# A nanobody against the 5'/3'-nucleotidase SurE

The binder covered a surface of gammaproteobacterial SurE built around a helix that carries both hydrophobic and lysine side chains, with a short strand and loops alongside. The complexes were all predicted and binding was judged from those models, so neither structures nor outcomes were measured.

Target sequence: MRILLTNDDGYHAPGLKVLEAIAATISDDVWIVAPADEQSGAGHSLTLSRPIRVRNHGDKRYAVAGTPTDAVMMALAKIMKGTPPDLILSGVNRGANLA

Starting nanobody: QVQLVESGGRLVQTGGSLRLSCAASGDVDSIDVVGWFRQAPGKEREFVAAIVLGTGFAYYADSVAGRFTISRDNAKNTVALQMNSLKPEDTAIYYCAADASKGLYIDLDYWGQGTQVTVSS

Numbering is sequential along each chain and follows no antibody scheme. The nanobody's CDR2 lay against target Val72, Met73 and Leu76, while CDR3 ran past target Pro51 to Val54 and met Lys78. Every mutation was in the nanobody, and each mutant was compared with the reference, the best design up to that point.

## 1. p.Asp32Gly, p.Leu104Pro and p.Tyr105Asp

Asp32 in CDR1 formed salt bridges with target Lys78 and Lys81. In CDR3, Leu104 rested on target Val54, Lys78 and Ile79, and Tyr105 on Arg53. The mutant was predicted to lose much of its affinity. Gly32 made no lasting contact and Pro104 only grazed the surface. Asp105 paired with target Arg53 and CDR3 gained hydrogen bonds to Lys78, but these apparently could not offset the losses.

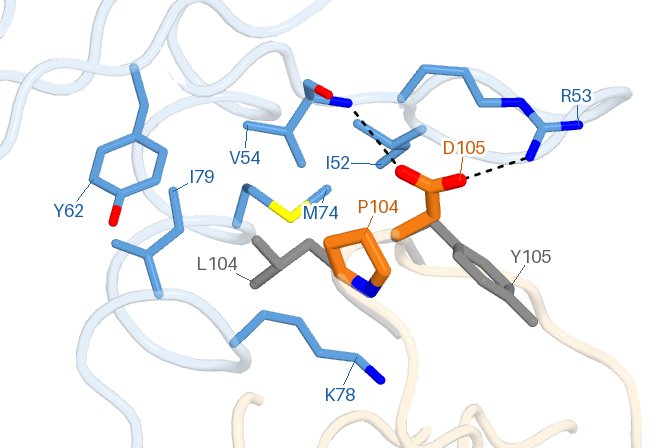
Close-up of p.Tyr105Asp and p.Leu104Pro near target Arg53, Val54 and Lys78, with old side chains gray, new ones orange and target residues blue. The close-ups each come from a single predicted structure, whose polar contacts are dashed; the description keeps to bonds found in a majority of the models.

## 2. p.Asp99Tyr

Asp99 in CDR3 made another salt bridge to target Lys78. With tyrosine there, predicted binding appeared greatly diminished. The mutant could not be placed reliably on the target; the lost charge, the added bulk or both may have been responsible.

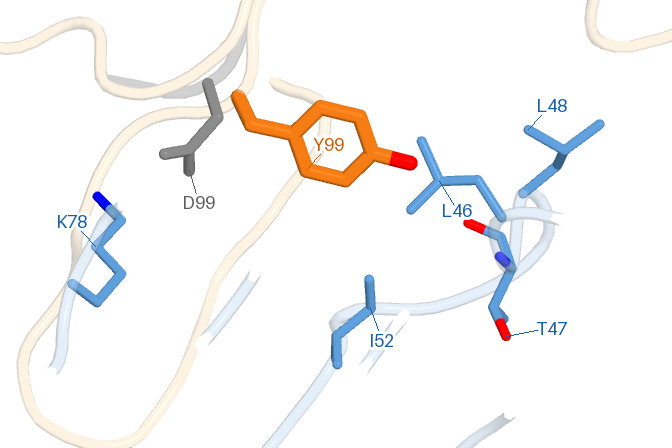
p.Asp99Tyr laid onto the earlier design's pose, near target Leu48, Ile52 and Lys78.

## 3. p.Asp32Tyr and p.Ile106Arg

Asp32 paired with the two target lysines. Ile106 in CDR3 made a backbone-to-backbone hydrogen bond with target Ile52 and nestled among Ile52, Met73, Met74 and Lys78. This sequence was modelled to bind far more loosely, and had no dependable pose. Removing an acid and putting a positive charge into a greasy site were both plausible causes.

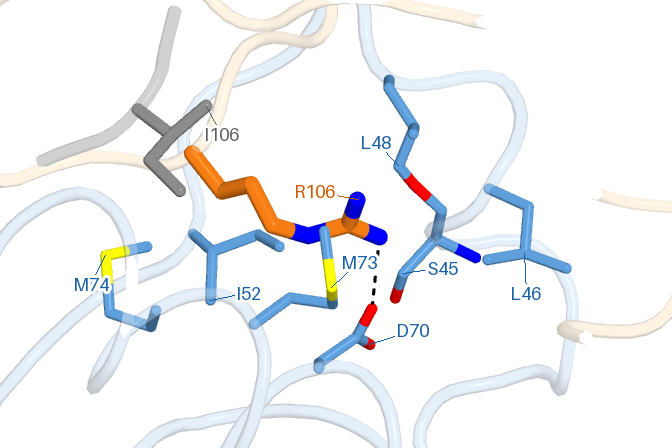
p.Ile106Arg with target Ile52, Met73 and Met74.

## 4. p.Asp32Lys, p.Phe57Lys and p.Ser101Tyr

Asp32 faced the target lysines, Phe57 in CDR2 covered target Val72, Met73 and Leu76, and Ser101 in CDR3 made a backbone hydrogen bond to Lys78. The mutant was expected to suffer a large loss of affinity. Its position was again uncertain. Lys32 might repel the target lysines and Lys57 would poorly suit a hydrophobic patch, though neither was tested alone.

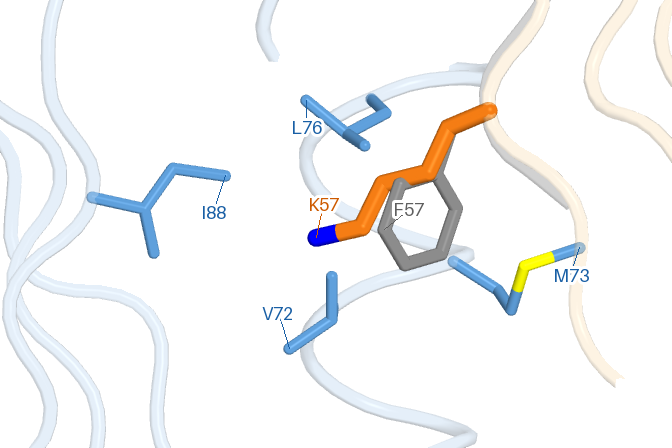
p.Phe57Lys laid onto the earlier design's pose, beside target Val72, Met73 and Leu76.

## 5. p.Tyr105Val

Tyr105 leaned against target Arg53. In the presence of valine, predicted binding appeared enhanced, and this mutant became the reference. Val105 only brushed target Pro51, Ile52, Arg53, Met74 and Lys78, so its contacts did not explain the gain.

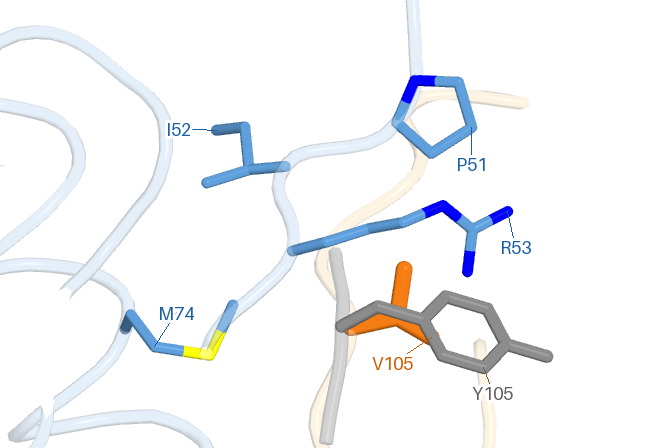
p.Tyr105Val near target Pro51, Ile52, Arg53 and Met74.

## 6. p.Ser101Thr and p.Gly103Asn

Ser101 held target Lys78 through a backbone hydrogen bond, and Gly103 skimmed the same lysine. The sequence containing both mutations bound about as tightly in the model, and the reference stood. Both contacts persisted, as might be expected where side chains contribute little.

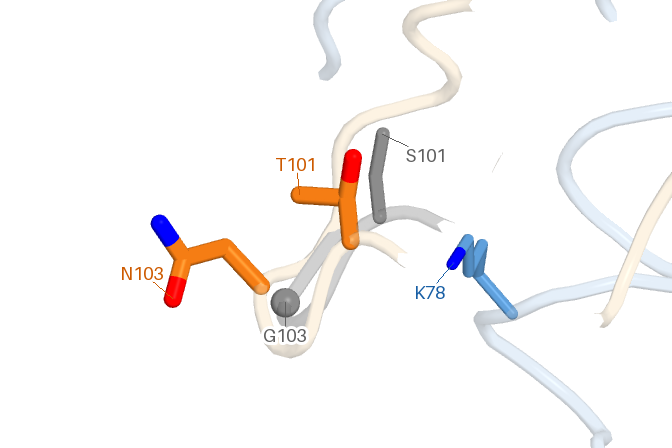
p.Ser101Thr and p.Gly103Asn beside target Lys78.

## 7. p.Leu104Ser, p.Val105Leu and p.Asp107Glu

Leu104 spanned target Val54, Lys78 and Ile79, Val105 lay lightly near Arg53, and Asp107 touched Pro51. The mutant was predicted to lose a great deal of affinity. Ser104 reached only target Val54, whereas Leu105 settled against Pro51 and Arg53 with a backbone hydrogen bond to Lys78, and Glu107 stayed on Pro51. Reduced coverage at 104 was a likely, but not isolated, cause.

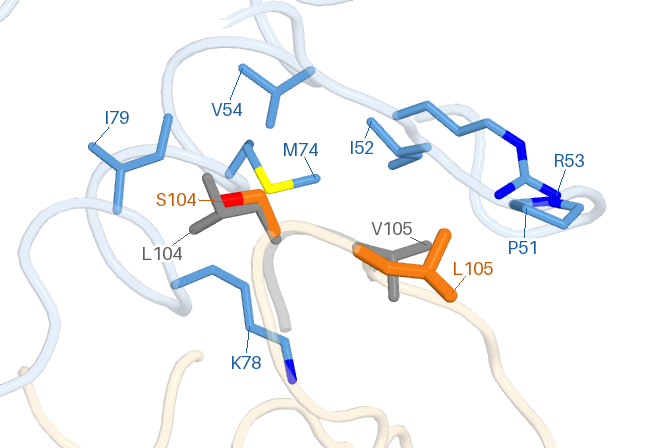
p.Leu104Ser and p.Val105Leu near target Arg53, Val54 and Ile79.

## 8. p.Thr55Val and p.Phe57Trp

In CDR2, Thr55 just reached target Pro84, and Phe57 now contacted Val72 and Leu76. With both mutations, computed binding appeared enhanced, making this the new reference. Val55 sat against target Leu76 and Pro84, Trp57 extended across Val72, Met73 and Leu76, and the binder's Tyr59 picked up target Leu46. Together they probably buried more nonpolar surface.

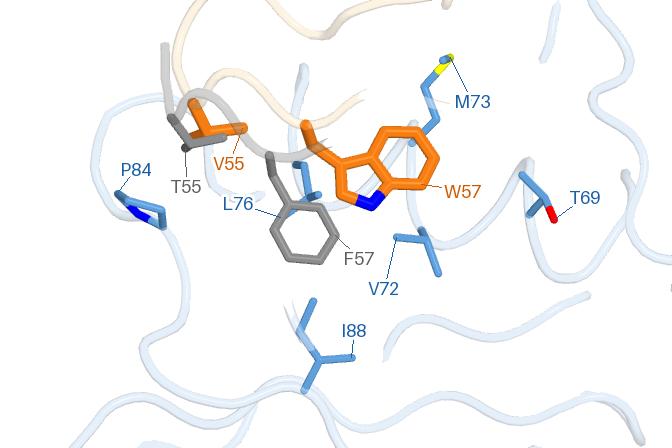
p.Phe57Trp and p.Thr55Val with target Val72, Met73, Leu76 and Pro84.

## 9. p.Ile106Thr

Ile106 sat among target Ile52, Met73, Met74 and Lys78. The sequence containing threonine was modelled to bind more loosely. The backbone hydrogen bond survived, but packing against target Ile52 disappeared, and the binder's Val52 lost target Met73. A smaller, polar side chain seemingly filled this hydrophobic site less well.

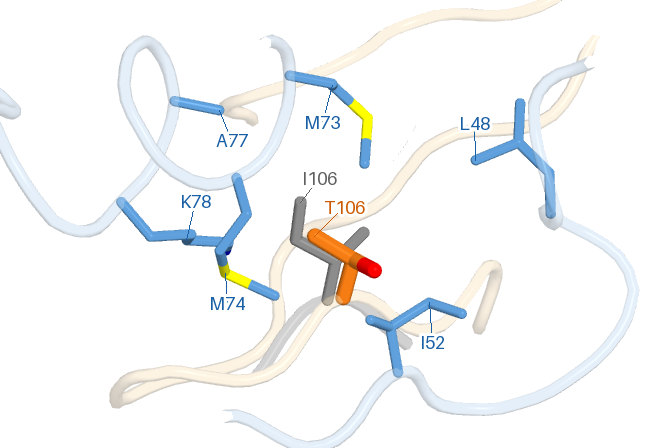
p.Ile106Thr among target Ile52, Met73, Met74 and Lys78.

## 10. p.Trp57Phe, p.Val105Glu and p.Leu108Phe

Trp57 covered target Val72, Met73 and Leu76, Val105 grazed the region around Ile52, and Leu108 in CDR3 met Leu48. The mutant was expected to lose affinity. Phe57 kept the same partners with a smaller ring, Glu105 formed no salt bridge, and Phe108 scarcely reached target Leu48. These modest shifts singled out no cause.

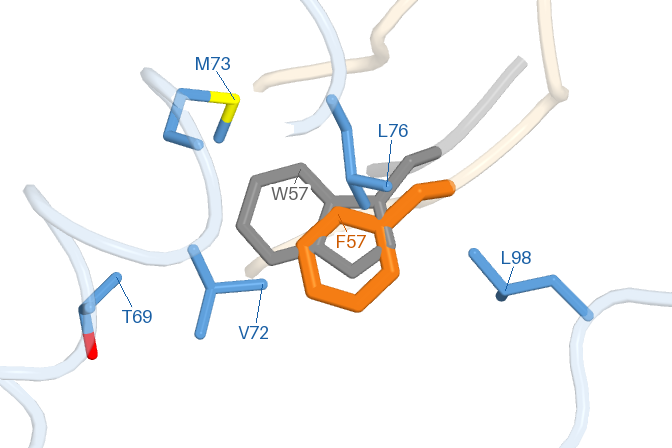
p.Trp57Phe with target Val72, Met73 and Leu76.

## 11. p.Ala50Val and p.Tyr59Met

In CDR2, Ala50 was at the edge of contact with target Leu46, Leu48 and Met73. Tyr59 hydrogen-bonded to the backbone of target His44 and touched Leu46 and Thr69. Predicted binding appeared essentially unaffected, leaving the reference in place. Met59 lay against target His44, Leu46 and Thr69 without that bond, suggesting it was dispensable. Val50 gained target Met73, while the binder's Val33 and Val52 lost it.

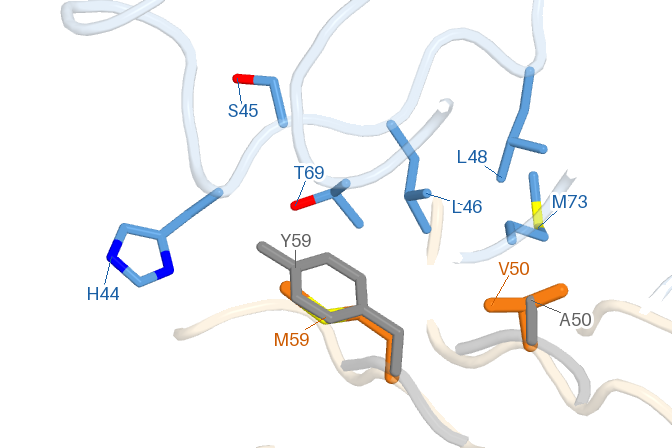
p.Tyr59Met and p.Ala50Val near target His44, Leu46, Thr69 and Met73.

## 12. p.Ala50Ile

Ala50 made only glancing contact with target Leu46, Leu48 and Met73. The sequence containing isoleucine bound with roughly unchanged tightness in the model and was not kept. Ile50 engaged target Leu46 and Met73, but the binder's Val33 and Val52 again lost Met73, and its Leu108 lost Leu48. Extra bulk here seemed merely to trade contacts.

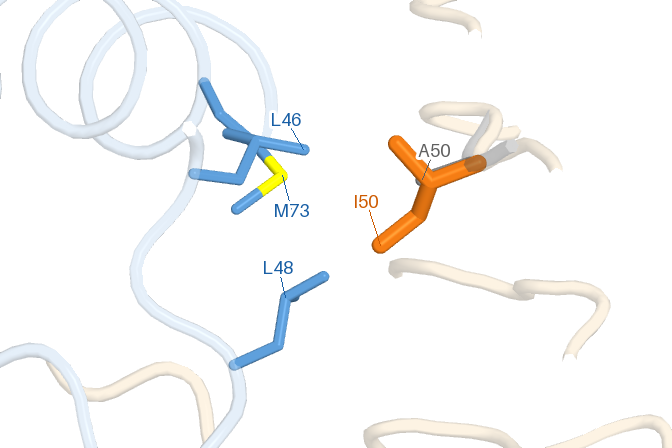
p.Ala50Ile with target Leu46, Leu48 and Met73.

## 13. p.Trp57Met and p.Ile106Val

Trp57 and Ile106 both contacted target Met73, the former alongside Val72 and Leu76, the latter alongside Ile52, Met74 and Lys78. The mutant was predicted to lose affinity. Val106 kept its partners, but Met57 retained only target Leu76, and the binder's Val33 and Val52 slipped off Met73. Thinner coverage of the helix was a plausible reason, although either mutation could have contributed.

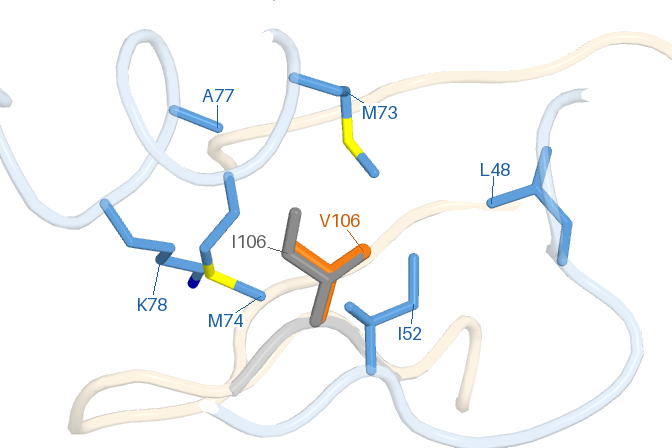
p.Ile106Val among target Ile52, Met73, Met74 and Lys78.

## 14. p.Tyr59Thr, p.Ser101Asn and p.Asp107Asn

Tyr59 reached target His44, Leu46 and Thr69, Ser101 made its backbone bond to Lys78, and Asp107 lay on Pro51. In the presence of all three mutations, predicted binding appeared enhanced, and the mutant became the reference. Thr59 touched only target Thr69, both asparagines preserved the earlier contacts, and the binder's framework Phe47 gained target Thr47. The contacts offered no clear explanation, and no single mutation could be credited.

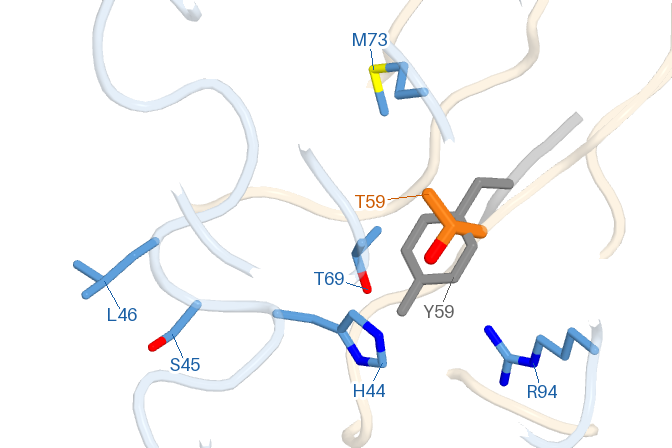
p.Tyr59Thr near target His44, Leu46 and Thr69.

## 15. p.Asn101Leu, p.Leu104Glu and p.Leu108Met

Asn101 bonded through its backbone to target Lys78, Leu104 covered Val54, Lys78 and Ile79, and Leu108 met Leu48. This sequence was modelled to bind about as tightly, so the reference remained. Leu101 and Met108 kept their contacts, and the binder's Val105 gained a backbone bond to target Lys78. Glu104 still reached target Val54 and Ile79, perhaps because its aliphatic stem could partly stand in for leucine.

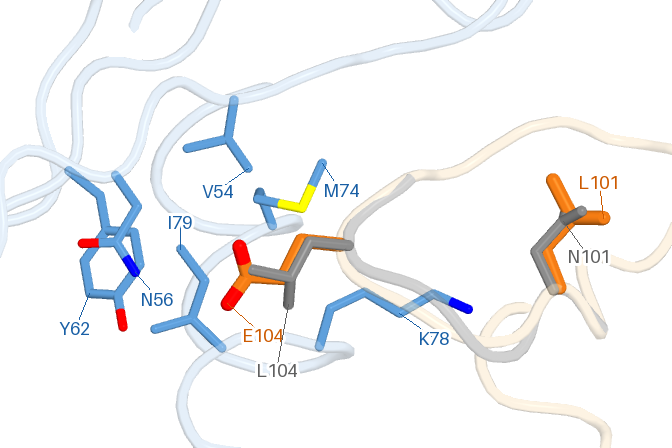
p.Leu104Glu and p.Asn101Leu near target Val54, Lys78 and Ile79.

## 16. p.Asn101Glu, p.Gly103Met and p.Leu104Phe

Asn101, Gly103 and Leu104 all bordered target Lys78, through a backbone bond, a light touch and side-chain packing respectively. The mutant was expected to lose affinity. Glu101 lost the bond and formed no salt bridge, Met103 had no stable partner, and Phe104 contacted target Val54, Tyr62 and Ile79 but not Lys78. A looser hold on that lysine may have been the cost.

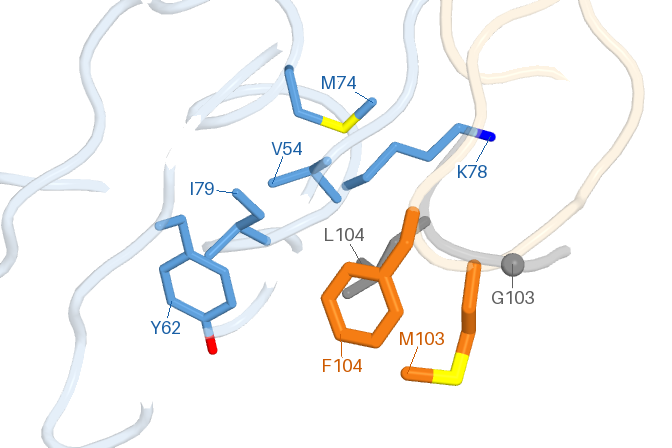
p.Leu104Phe and p.Gly103Met near target Val54, Tyr62, Lys78 and Ile79.

## The best design and what the target favors

Mutant 14 was the best overall, carrying p.Thr55Val, p.Phe57Trp, p.Tyr59Thr, p.Ser101Asn, p.Tyr105Val and p.Asp107Asn. It was predicted to bind far better than the starting nanobody, with a confidently modelled interface.

Final nanobody: QVQLVESGGRLVQTGGSLRLSCAASGDVDSIDVVGWFRQAPGKEREFVAAIVLGVGWATYADSVAGRFTISRDNAKNTVALQMNSLKPEDTAIYYCAADANKGLVINLDYWGQGTQVTVSS

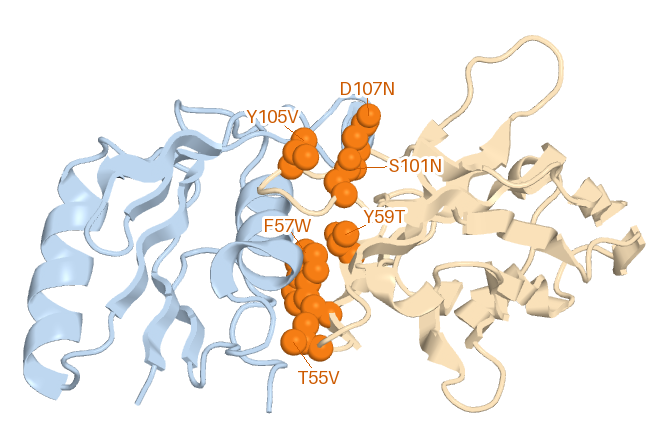
The whole final complex, with the target pale blue, the binder pale orange and side chains that differ from the start as orange spheres.

The predictions favored acids facing the target's lysines: binder Asp99 against Lys78, and Asp32 against Lys78 and Lys81, although Asp32 was only ever changed alongside other residues. They also favored hydrophobic coverage of target Val72, Met73 and Leu76, supplied by binder Val33, Val52, Val55 and Trp57. In CDR3, they favored isoleucine at 106, with its backbone bonded to target Ile52, and a side chain at 104 that reached target Val54 and Ile79, as leucine did. Valine was preferred to tyrosine at 105, while 59 and 101 accepted several side chains.

On this evidence, a binder should avoid losing either acid, placing polar or positive groups at 106, shrinking the ring at 57, or using serine or proline at 104, though most of these changes were seen only in combination. Enlarging 50 added contacts of its own but brought no predicted gain.